Stepwise editing of a minibinder against a putative Fis-like DNA-binding protein

A tyrosine was the only aromatic residue in the site examined here, a mostly helical surface of arginines, acidic groups and aliphatic side chains on a putative Fis-like DNA-binding protein from Xanthomonadales. All structures and binding outcomes below came from computational prediction, and none was measured.

Target sequence: MSVAPSLDRSPEPTRSESTLRDAAVRVVRRYLQDLNGTECNDLYSLMLRQVERPVLEEALRHCAGNLTRTSELLGMNRATLRKKLDELGITH

Starting minibinder, 82 residues: SAEALLRRLQSLIDSGEVISIPEFVRLAREAIEAARQERDPARKKRFVHLLFQFIAVAMLAQPDEPPIYEELRRQVHEVAAQ

Backbone model:
């Protein structure tokens, strides 16, 4: 066991100290461990949907449901935004 | 039925909708039991695949790792090894 106090043994993160990056690393690492070498072709979309949904919902709320304004805010064309909202089942 | 459960899991995974931990645990346990009883290898593989996705999504949504996530993952691995 390592006894180097401050090296790779930083204080255990609390909920208030966890970052989005840290959560993503832990989840992806665990998921890949669970697959144990099994082929995977969905990791990117699986992970991005979790962040994508709240980003789209909040942007749409900020723009009062205006798809043109929302698409400009998000930096994507309107057709792409509409497709994503439909795929996620977000009312617009 | 097994097909309805698979569709329910897929829908939750695809939508990114957050559900309560008790509801997550109930559905995960139900799906694990269904996978355990499944005689078709292709359907069993689909259950196992969706279960790992379902747990991964739940862990990302609530990244504090309560002991139940580890227990459920262990059970899915046991089913996959049958």
């Amino acid at each position: 066991m390592s006894v180097a106090p401050s090296l790779d043994r930083s204080p255990e993160p609390t909920r208030s100290e966890s970052t989005l990056r840290d959560a993503a690393v832990r989840v992806v690492r665990r998921y890949l461990q669970d697959l144990n070498g099994t082929e995977c072709n969905d990791l990117y979309s699986l992970m991005l949907r979790q962040v994508e949904r709240p980003v789209l919902e909040e942007a749409l709320r900020h723009c009062a449901g205006n798809l043109t304004r929302t698409s400009e805010l998000l930096g994507m064309n309107r057709a792409t935004l509409r497709k994503k909202l439909d795929e996620l089942g977000i009312t617009h | 039925s097994a097909e309805a459960l698979l569709r329910r899991l897929q829908s939750l995974i695809d939508s990114g909708e957050v559900i309560s931990i008790p509801e997550f645990v109930r559905l995960a346990r139900e799906a694990i039991e269904a996978a355990r009883q499944e005689r078709d290898p292709a359907r069993k593989k689909r259950f196992v695949h969706l279960l790992f996705q379902f747990i991964a999504v739940a862990m990302l949504a609530q990244p504090d790792e309560p002991p139940i996530y580890e227990e459920l993952r262990r059970q899915v691995h046991e089913v996959a090894a049958q």

Each mutant was built on the best design up to that point, called the current lead, and compared with it. Edits always refer to binder positions. The first lead was the starting design, which could not be placed on the target with confidence.

1. The predicted change in binding for S15Y/L60T/D64Q/R73D was a decrease. The edits lay in helix 1, helix 3, a loop and helix 4, respectively. Neither this mutant nor its parent had a reliable placement, so no contacts could explain the difference. The starting design remained the lead.

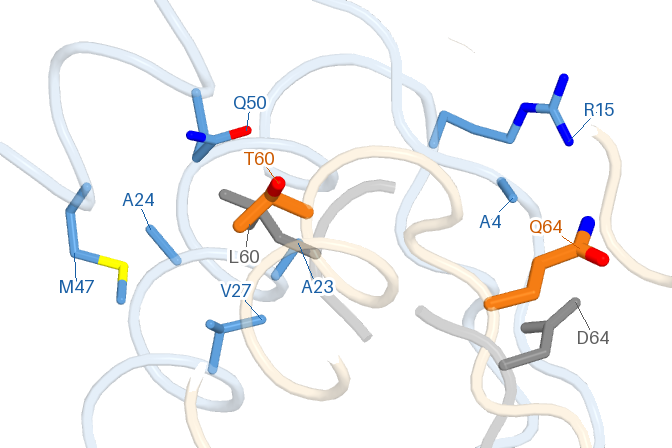
L60T and D64Q with target residues including A23, A24, V27, M47 and Q50, with old side chains in gray, new ones in orange and the target's in blue. Here and below, any dashes link polar atoms that lie close in one sampled model; the description keeps to bonds found in a majority of the models.

2. With S15T/G16A, the binder was predicted to grip the target far better, and a defined complex appeared. T15, at the end of helix 1, made a backbone hydrogen bond to target R53 and rested against target L88. A16, in the following loop, nestled among target R49, Q50 and R53. Each edit added one methyl group, plausibly improving the fit and restraining the backbone, although their effects were not separated. Both were carried forward.

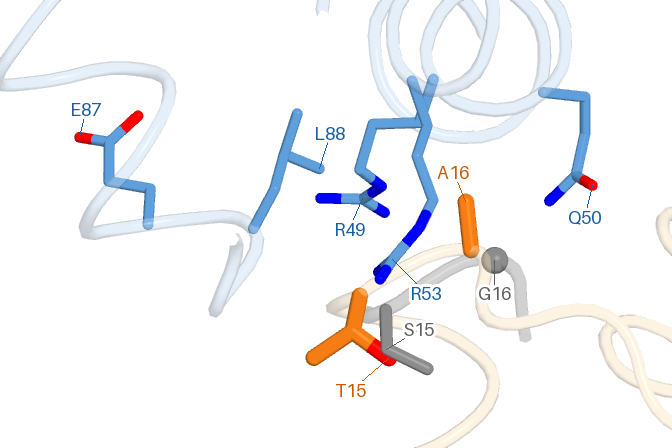
S15T and G16A with target R49, Q50, R53, E87 and L88.

3. For A16S/F52W, binding was expected to be weaker than the current lead's. S16 hydrogen-bonded to target Q50 and still touched R53, but lost alanine's packing against target R49. In helix 3, W52 added target L35 to the Y31 and D34 contacts of the phenylalanine, while binder L60 lost target A24. The new contacts apparently did not repay the lost packing, and neither edit was kept.

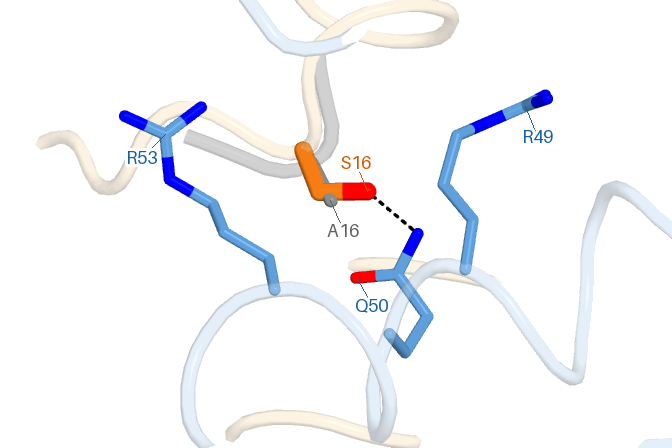
A16S with target R49, Q50 and R53.

4. Under V57A/M59E, interaction with the target was predicted to be favoured. In helix 3, M59 had only grazed target V27 and R30, whereas E59 lay against V27 and formed salt bridges with target R26 and R30. The smaller A57 kept target Q50 and gave up L46. Charge pairing, relief of crowding or both may have helped. This mutant became the lead.

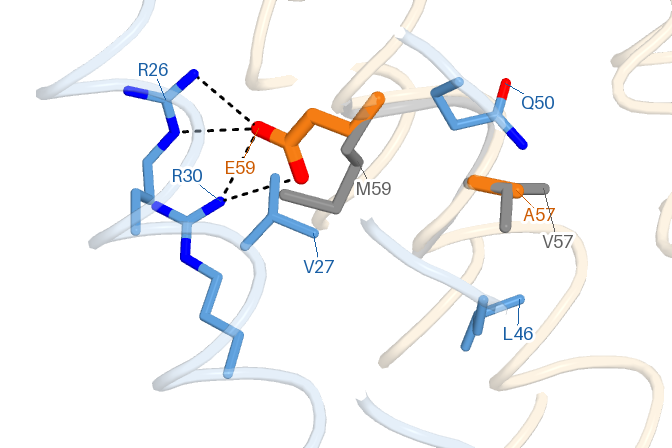
M59E and V57A with target R26, V27, R30, L46 and Q50.

5. The computed change in binding for E17Q/R73Y was a large decrease. Loop position 17 only brushed target R53 in either form. In helix 4, Y73 still lay against target R30 and removed a close pairing of positive charges, but it lost the salt bridge to target D34, which may have mattered more. Binder Q53, A56 and L60 also lost contacts with target D42, Y31 and V27, respectively, although L60 gained target L20. The lead was unchanged.

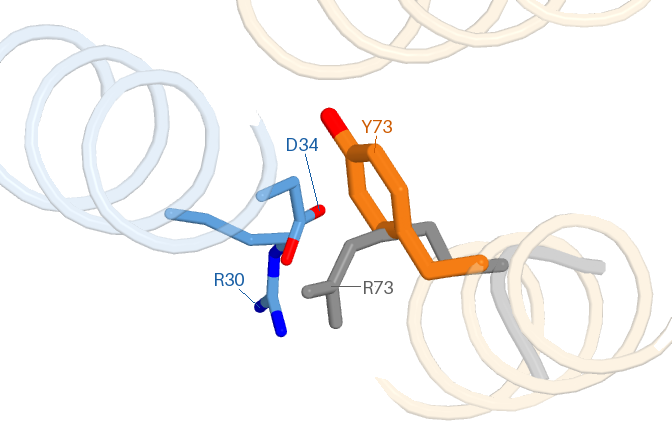
R73Y with target R30 and D34.

6. With E59R/R73Q, the modelled grip on the target was far worse. R59 gave up the salt bridges to target R26 and R30 and set a positive charge beside R30. Q73 still reached target D34, but through a hydrogen bond in place of a salt bridge. Poorer charge complementarity at both positions was the likely cause, and the edits were discarded.

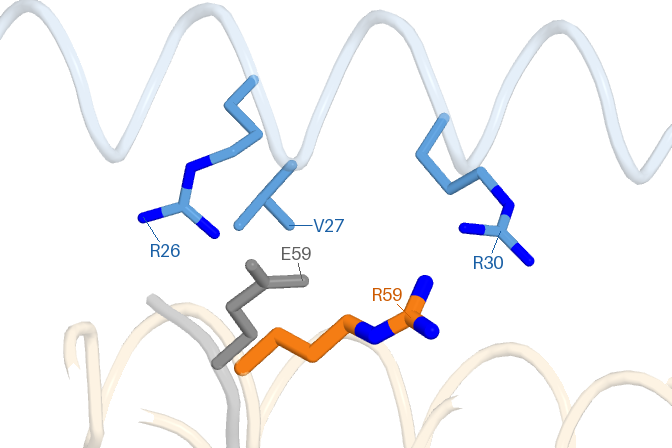
E59R with target R26, V27 and R30.

7. For D14P/F52W/L60M/A61V, binding was expected to be far weaker than the current lead's, and the binder could no longer be placed reliably. In the lead, L60 sat among target A23, A24, V27, M47 and Q50, F52 lay against target Y31 and D34, and A61 skimmed target Q50. D14 made a backbone hydrogen bond to target R49. Proline may have distorted helix 1, or methionine may have fitted the leucine's site poorly. No edit was retained.

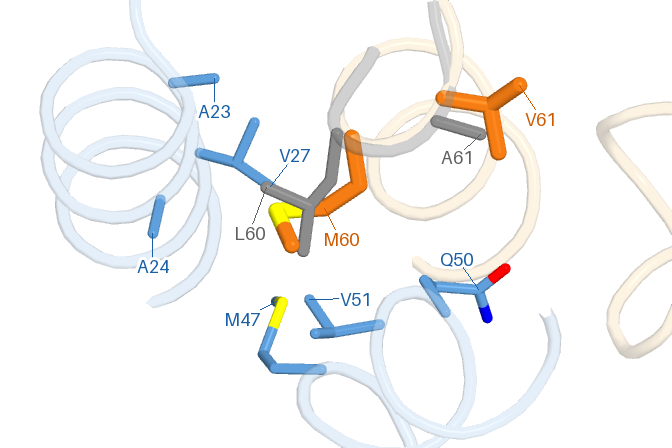
L60M and A61V with target A23, A24, V27, M47, Q50 and V51.

8. Under I13D/T15F/P63T, interaction was predicted to be strongly disfavoured, again without a trustworthy complex. In the lead, I13 and T15 made backbone hydrogen bonds to target R49 and R53, and loop residue P63 touched target A23. A charge and a bulky ring at the end of helix 1 could have upset that region, and losing proline could have loosened the loop. The lead stood.

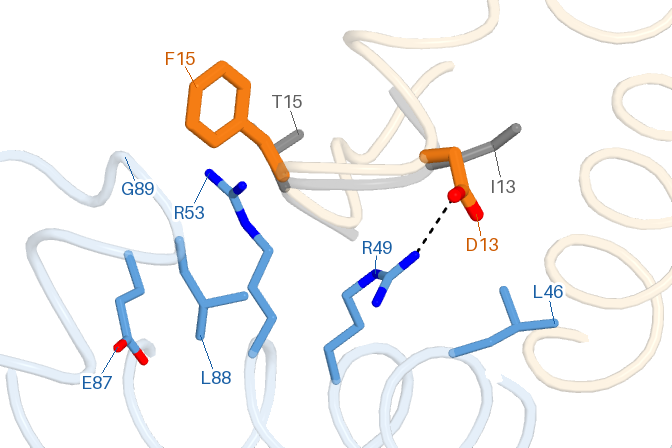
T15F and I13D with target L46, R49, R53, E87, L88 and G89.

9. The predicted change in binding for E30S/E59Q/P66L was an increase. Q59 stayed against target V27 but lost both salt bridges, while binder H49 gained a hydrogen bond to target Y31. Binder positions 30 (helix 2) and 66 (loop) had no persistent target contact before or after. The contacts did not readily explain the gain. All three edits were carried forward.

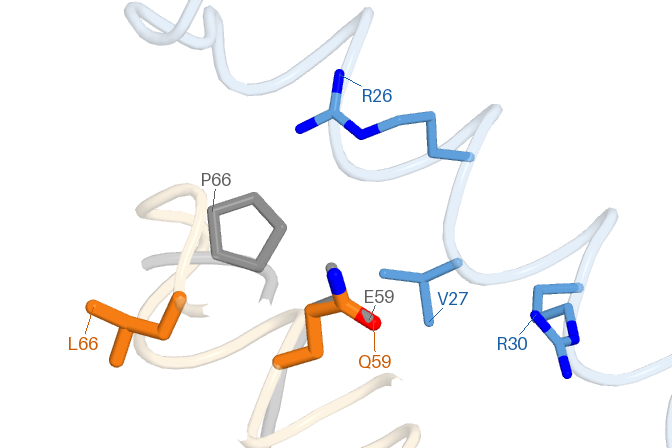
E59Q and P66L with target R26, V27 and R30.

10. With Q59E/A61V, the binder was predicted to hold the target less well. E59 kept target V27 and regained a salt bridge to target R30, but binder E70 lost its own bridge to that arginine, suggesting that the two glutamates competed. Position 61 remained marginally in contact with target Q50. The lead was retained.

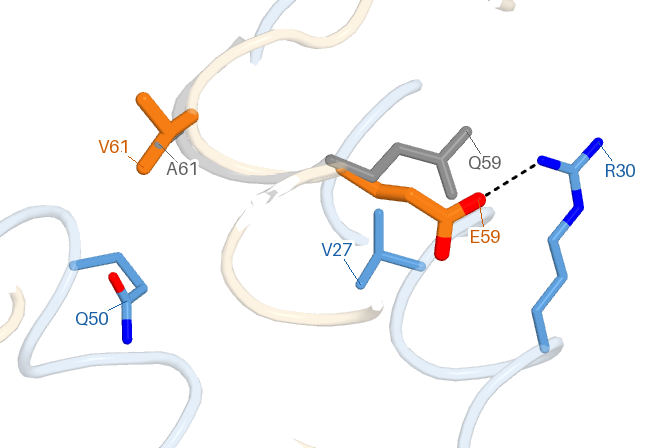
Q59E and A61V with target V27, R30 and Q50.

11. For P22E/Q59E/A61V, expected binding was weaker than the current lead's. Position 22, in helix 2, made no lasting contact, and V61 only skimmed target Q50. E59 left target V27 and, along with binder E65, paired with target R30. Binder E70 lost its bridge to that arginine, R73 its packing against it, and P63 its contact with target A23. Extra acid here seemed to displace existing interactions, and the mutant was dropped.

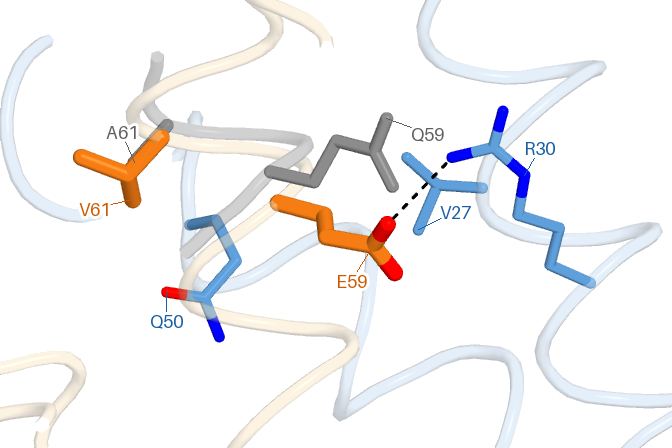
Q59E and A61V in this mutant, with target V27, R30 and Q50.

12. Under R7E/V18P/I32V/Q53K, interaction was computed to be favoured. In helix 3, K53 preserved the packing against target Y31 and L46 and turned a hydrogen bond with target D42 into a salt bridge. Lysine, a hydrocarbon stem with a charged tip, plausibly suited that arrangement, though it was not tested alone. Loop residue P18 brushed target R53, while E7 and V32 made no stable contact. Binder P63 gained a backbone hydrogen bond to target R26, and H49 lost its bond to target Y31. All four edits entered the lead.

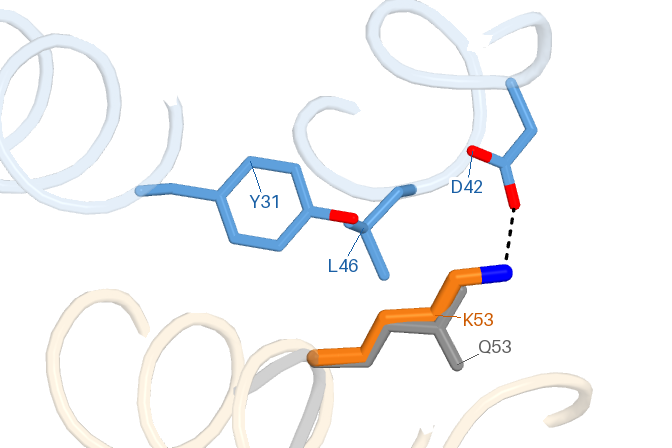
Q53K with target Y31, D42 and L46.

13. The modelled change in binding for A16Y/P18V/H49W was a large decrease. Y16 spread over target S45, L46, R49, Q50 and L88 and hydrogen-bonded to the S45 backbone. W49 reached target T38, and V18 lost the faint contact with target R53. Binder I13 and D14 both lost their backbone hydrogen bonds to target R49, suggesting that the large ring displaced the end of helix 1. The edits were not kept.

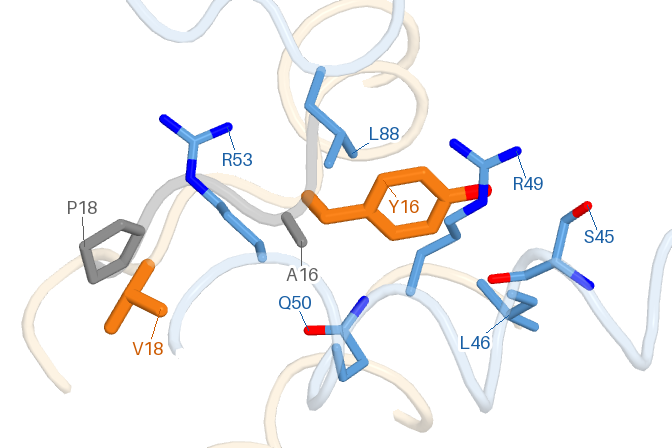
A16Y and P18V with target S45, L46, R49, Q50, R53 and L88.

14. With A56K/E70G, the predicted grip was far worse, and the binder shifted on the target. In helix 3, A56 had touched only target Y31, whereas K56 also reached L46 and formed a salt bridge with D42. Binder L60 gained target L46, but F52 and K53 both lost target Y31, and F52 also lost D34. In helix 4, G70 gave up the bridge to target R30. Crowding at the tyrosine and the missing charge may both have contributed. The lead was unchanged.

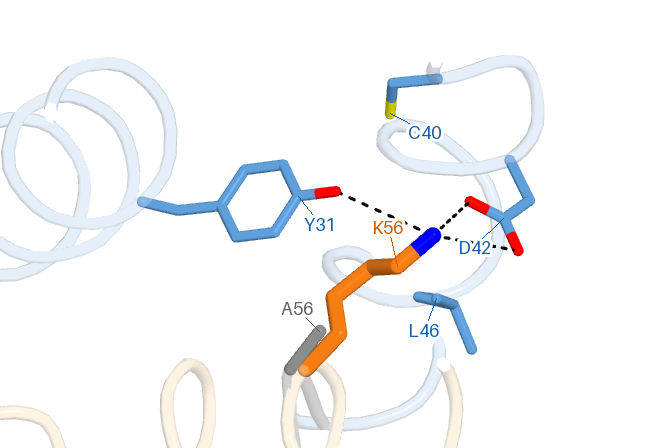
A56K with target Y31, C40, D42 and L46, the old binder overlaid on the new pose.

15. For T15I/A56S/D64E, binding was expected to fall below the current lead's. I15 kept the contacts with target R53 and L88, S56 still lay against target Y31, and loop position 64 made no steady contact. Binder D14 even gained a salt bridge to target R49. The contacts did not account for the decline, and the mutant was set aside.

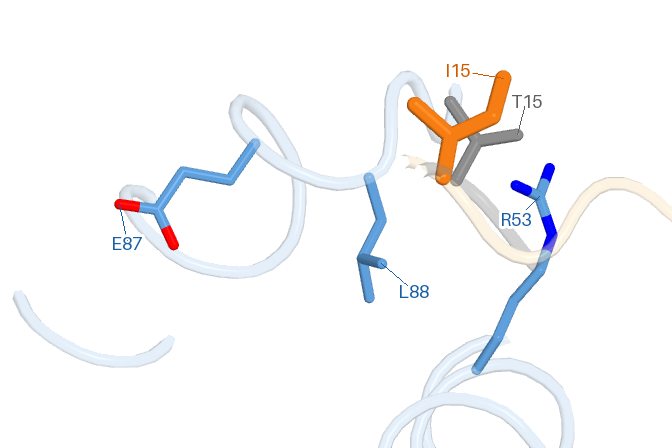
T15I with target R53, E87 and L88.

16. Under I13M/A16R/E65P, interaction was predicted to be strongly disfavoured. M13 lost the backbone hydrogen bond to target R49 and only grazed L46. R16 hydrogen-bonded to target Q50 and the L46 backbone but lost target R53, and it placed a long cation against target R49, probably a poor match. P65 had no lasting contact, and binder L60 lost target A24. The lead stood.

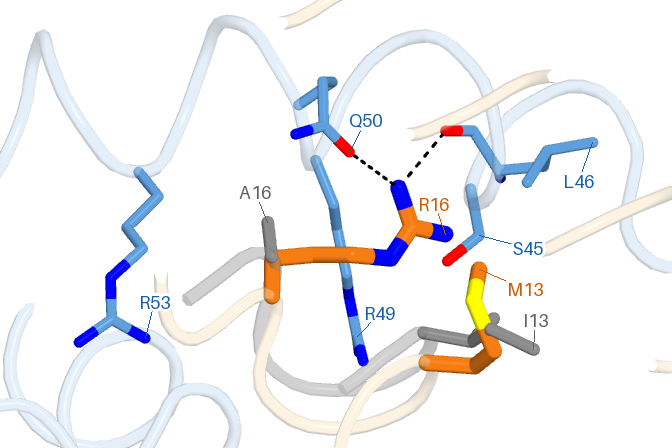
A16R and I13M with target S45, L46, R49, Q50 and R53.

17. The predicted change in binding for I13V/K53Q/A56V/E65A was a large decrease. V13 kept its backbone bond to target R49, and A65 made no steady contact. Q53 reduced the salt bridge with target D42 to a hydrogen bond, while V56 touched target V27 and L46 as well as Y31. Binder H49 regained its bond to target Y31, but L60 lost target A24 and P63 its bond to target R26. The lost charge pair and the bulk of valine were both plausible causes. No edit was kept.

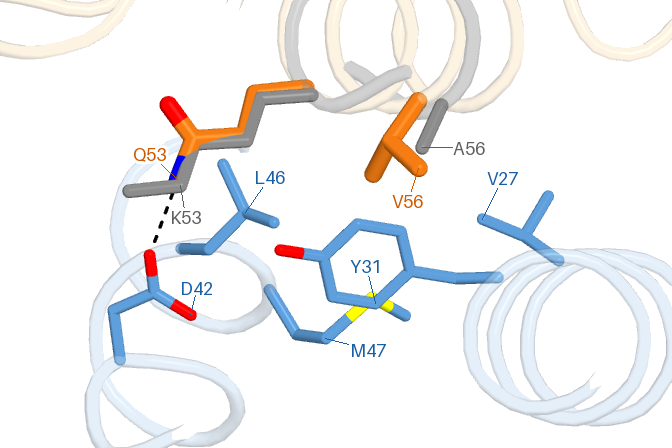
K53Q and A56V with target V27, Y31, D42, L46 and M47.

The best design overall was mutant 12, which was predicted to bind far better than the start and had a confidently modelled interface. It carried R7E/S15T/G16A/V18P/E30S/I32V/Q53K/V57A/M59Q/P66L.

Final sequence: SAEALLERLQSLIDTAEPISIPEFVRLARSAVEAARQERDPARKKRFVHLLFKFIAAAQLAQPDELPIYEELRRQVHEVAAQ

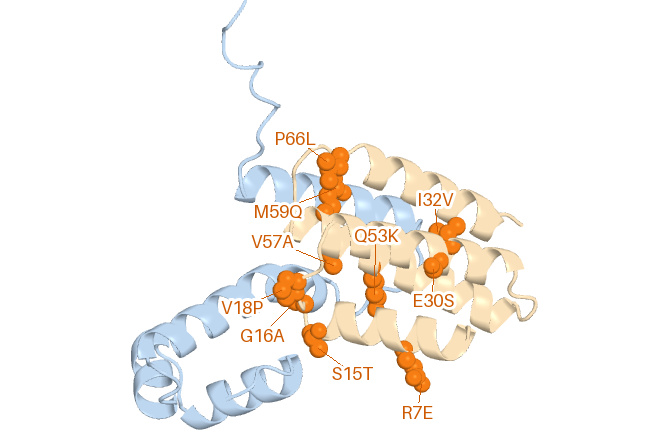
The whole final complex, with the target in pale blue, the binder in pale orange and side chains that differ from the start as orange spheres.

Because every mutant combined edits, the preferences at single positions remained inferences. At the end of helix 1, the predictions favoured backbone hydrogen bonds from binder positions 13 to 15 to target R49 and R53, with threonine at 15 and a compact alanine at 16. Along helix 3, they favoured F52, K53 and a small A56 around target Y31, with the lysine also pairing with target D42. Further along, A57 met target Q50, a neutral Q59 met target V27, and L60 filled the largely hydrophobic patch of target A24, V27, M47 and Q50, followed by P63 against target A23 and R26. Helix 4 supplied polar partners, with an acidic E70 for target R30, and a basic R73 and hydrogen-bonding H77 for target D34.

The predictions disfavoured mutants with larger or more polar side chains at binder positions 16 or 56, larger hydrophobic ones at 15, or no charge at 53, 70 or 73. They also disfavoured those that replaced L60, put arginine at 59, or returned glutamate there once E70 was paired with target R30. Added contacts tended not to help when they displaced the backbone hydrogen bonds to target R49 or the packing around target Y31.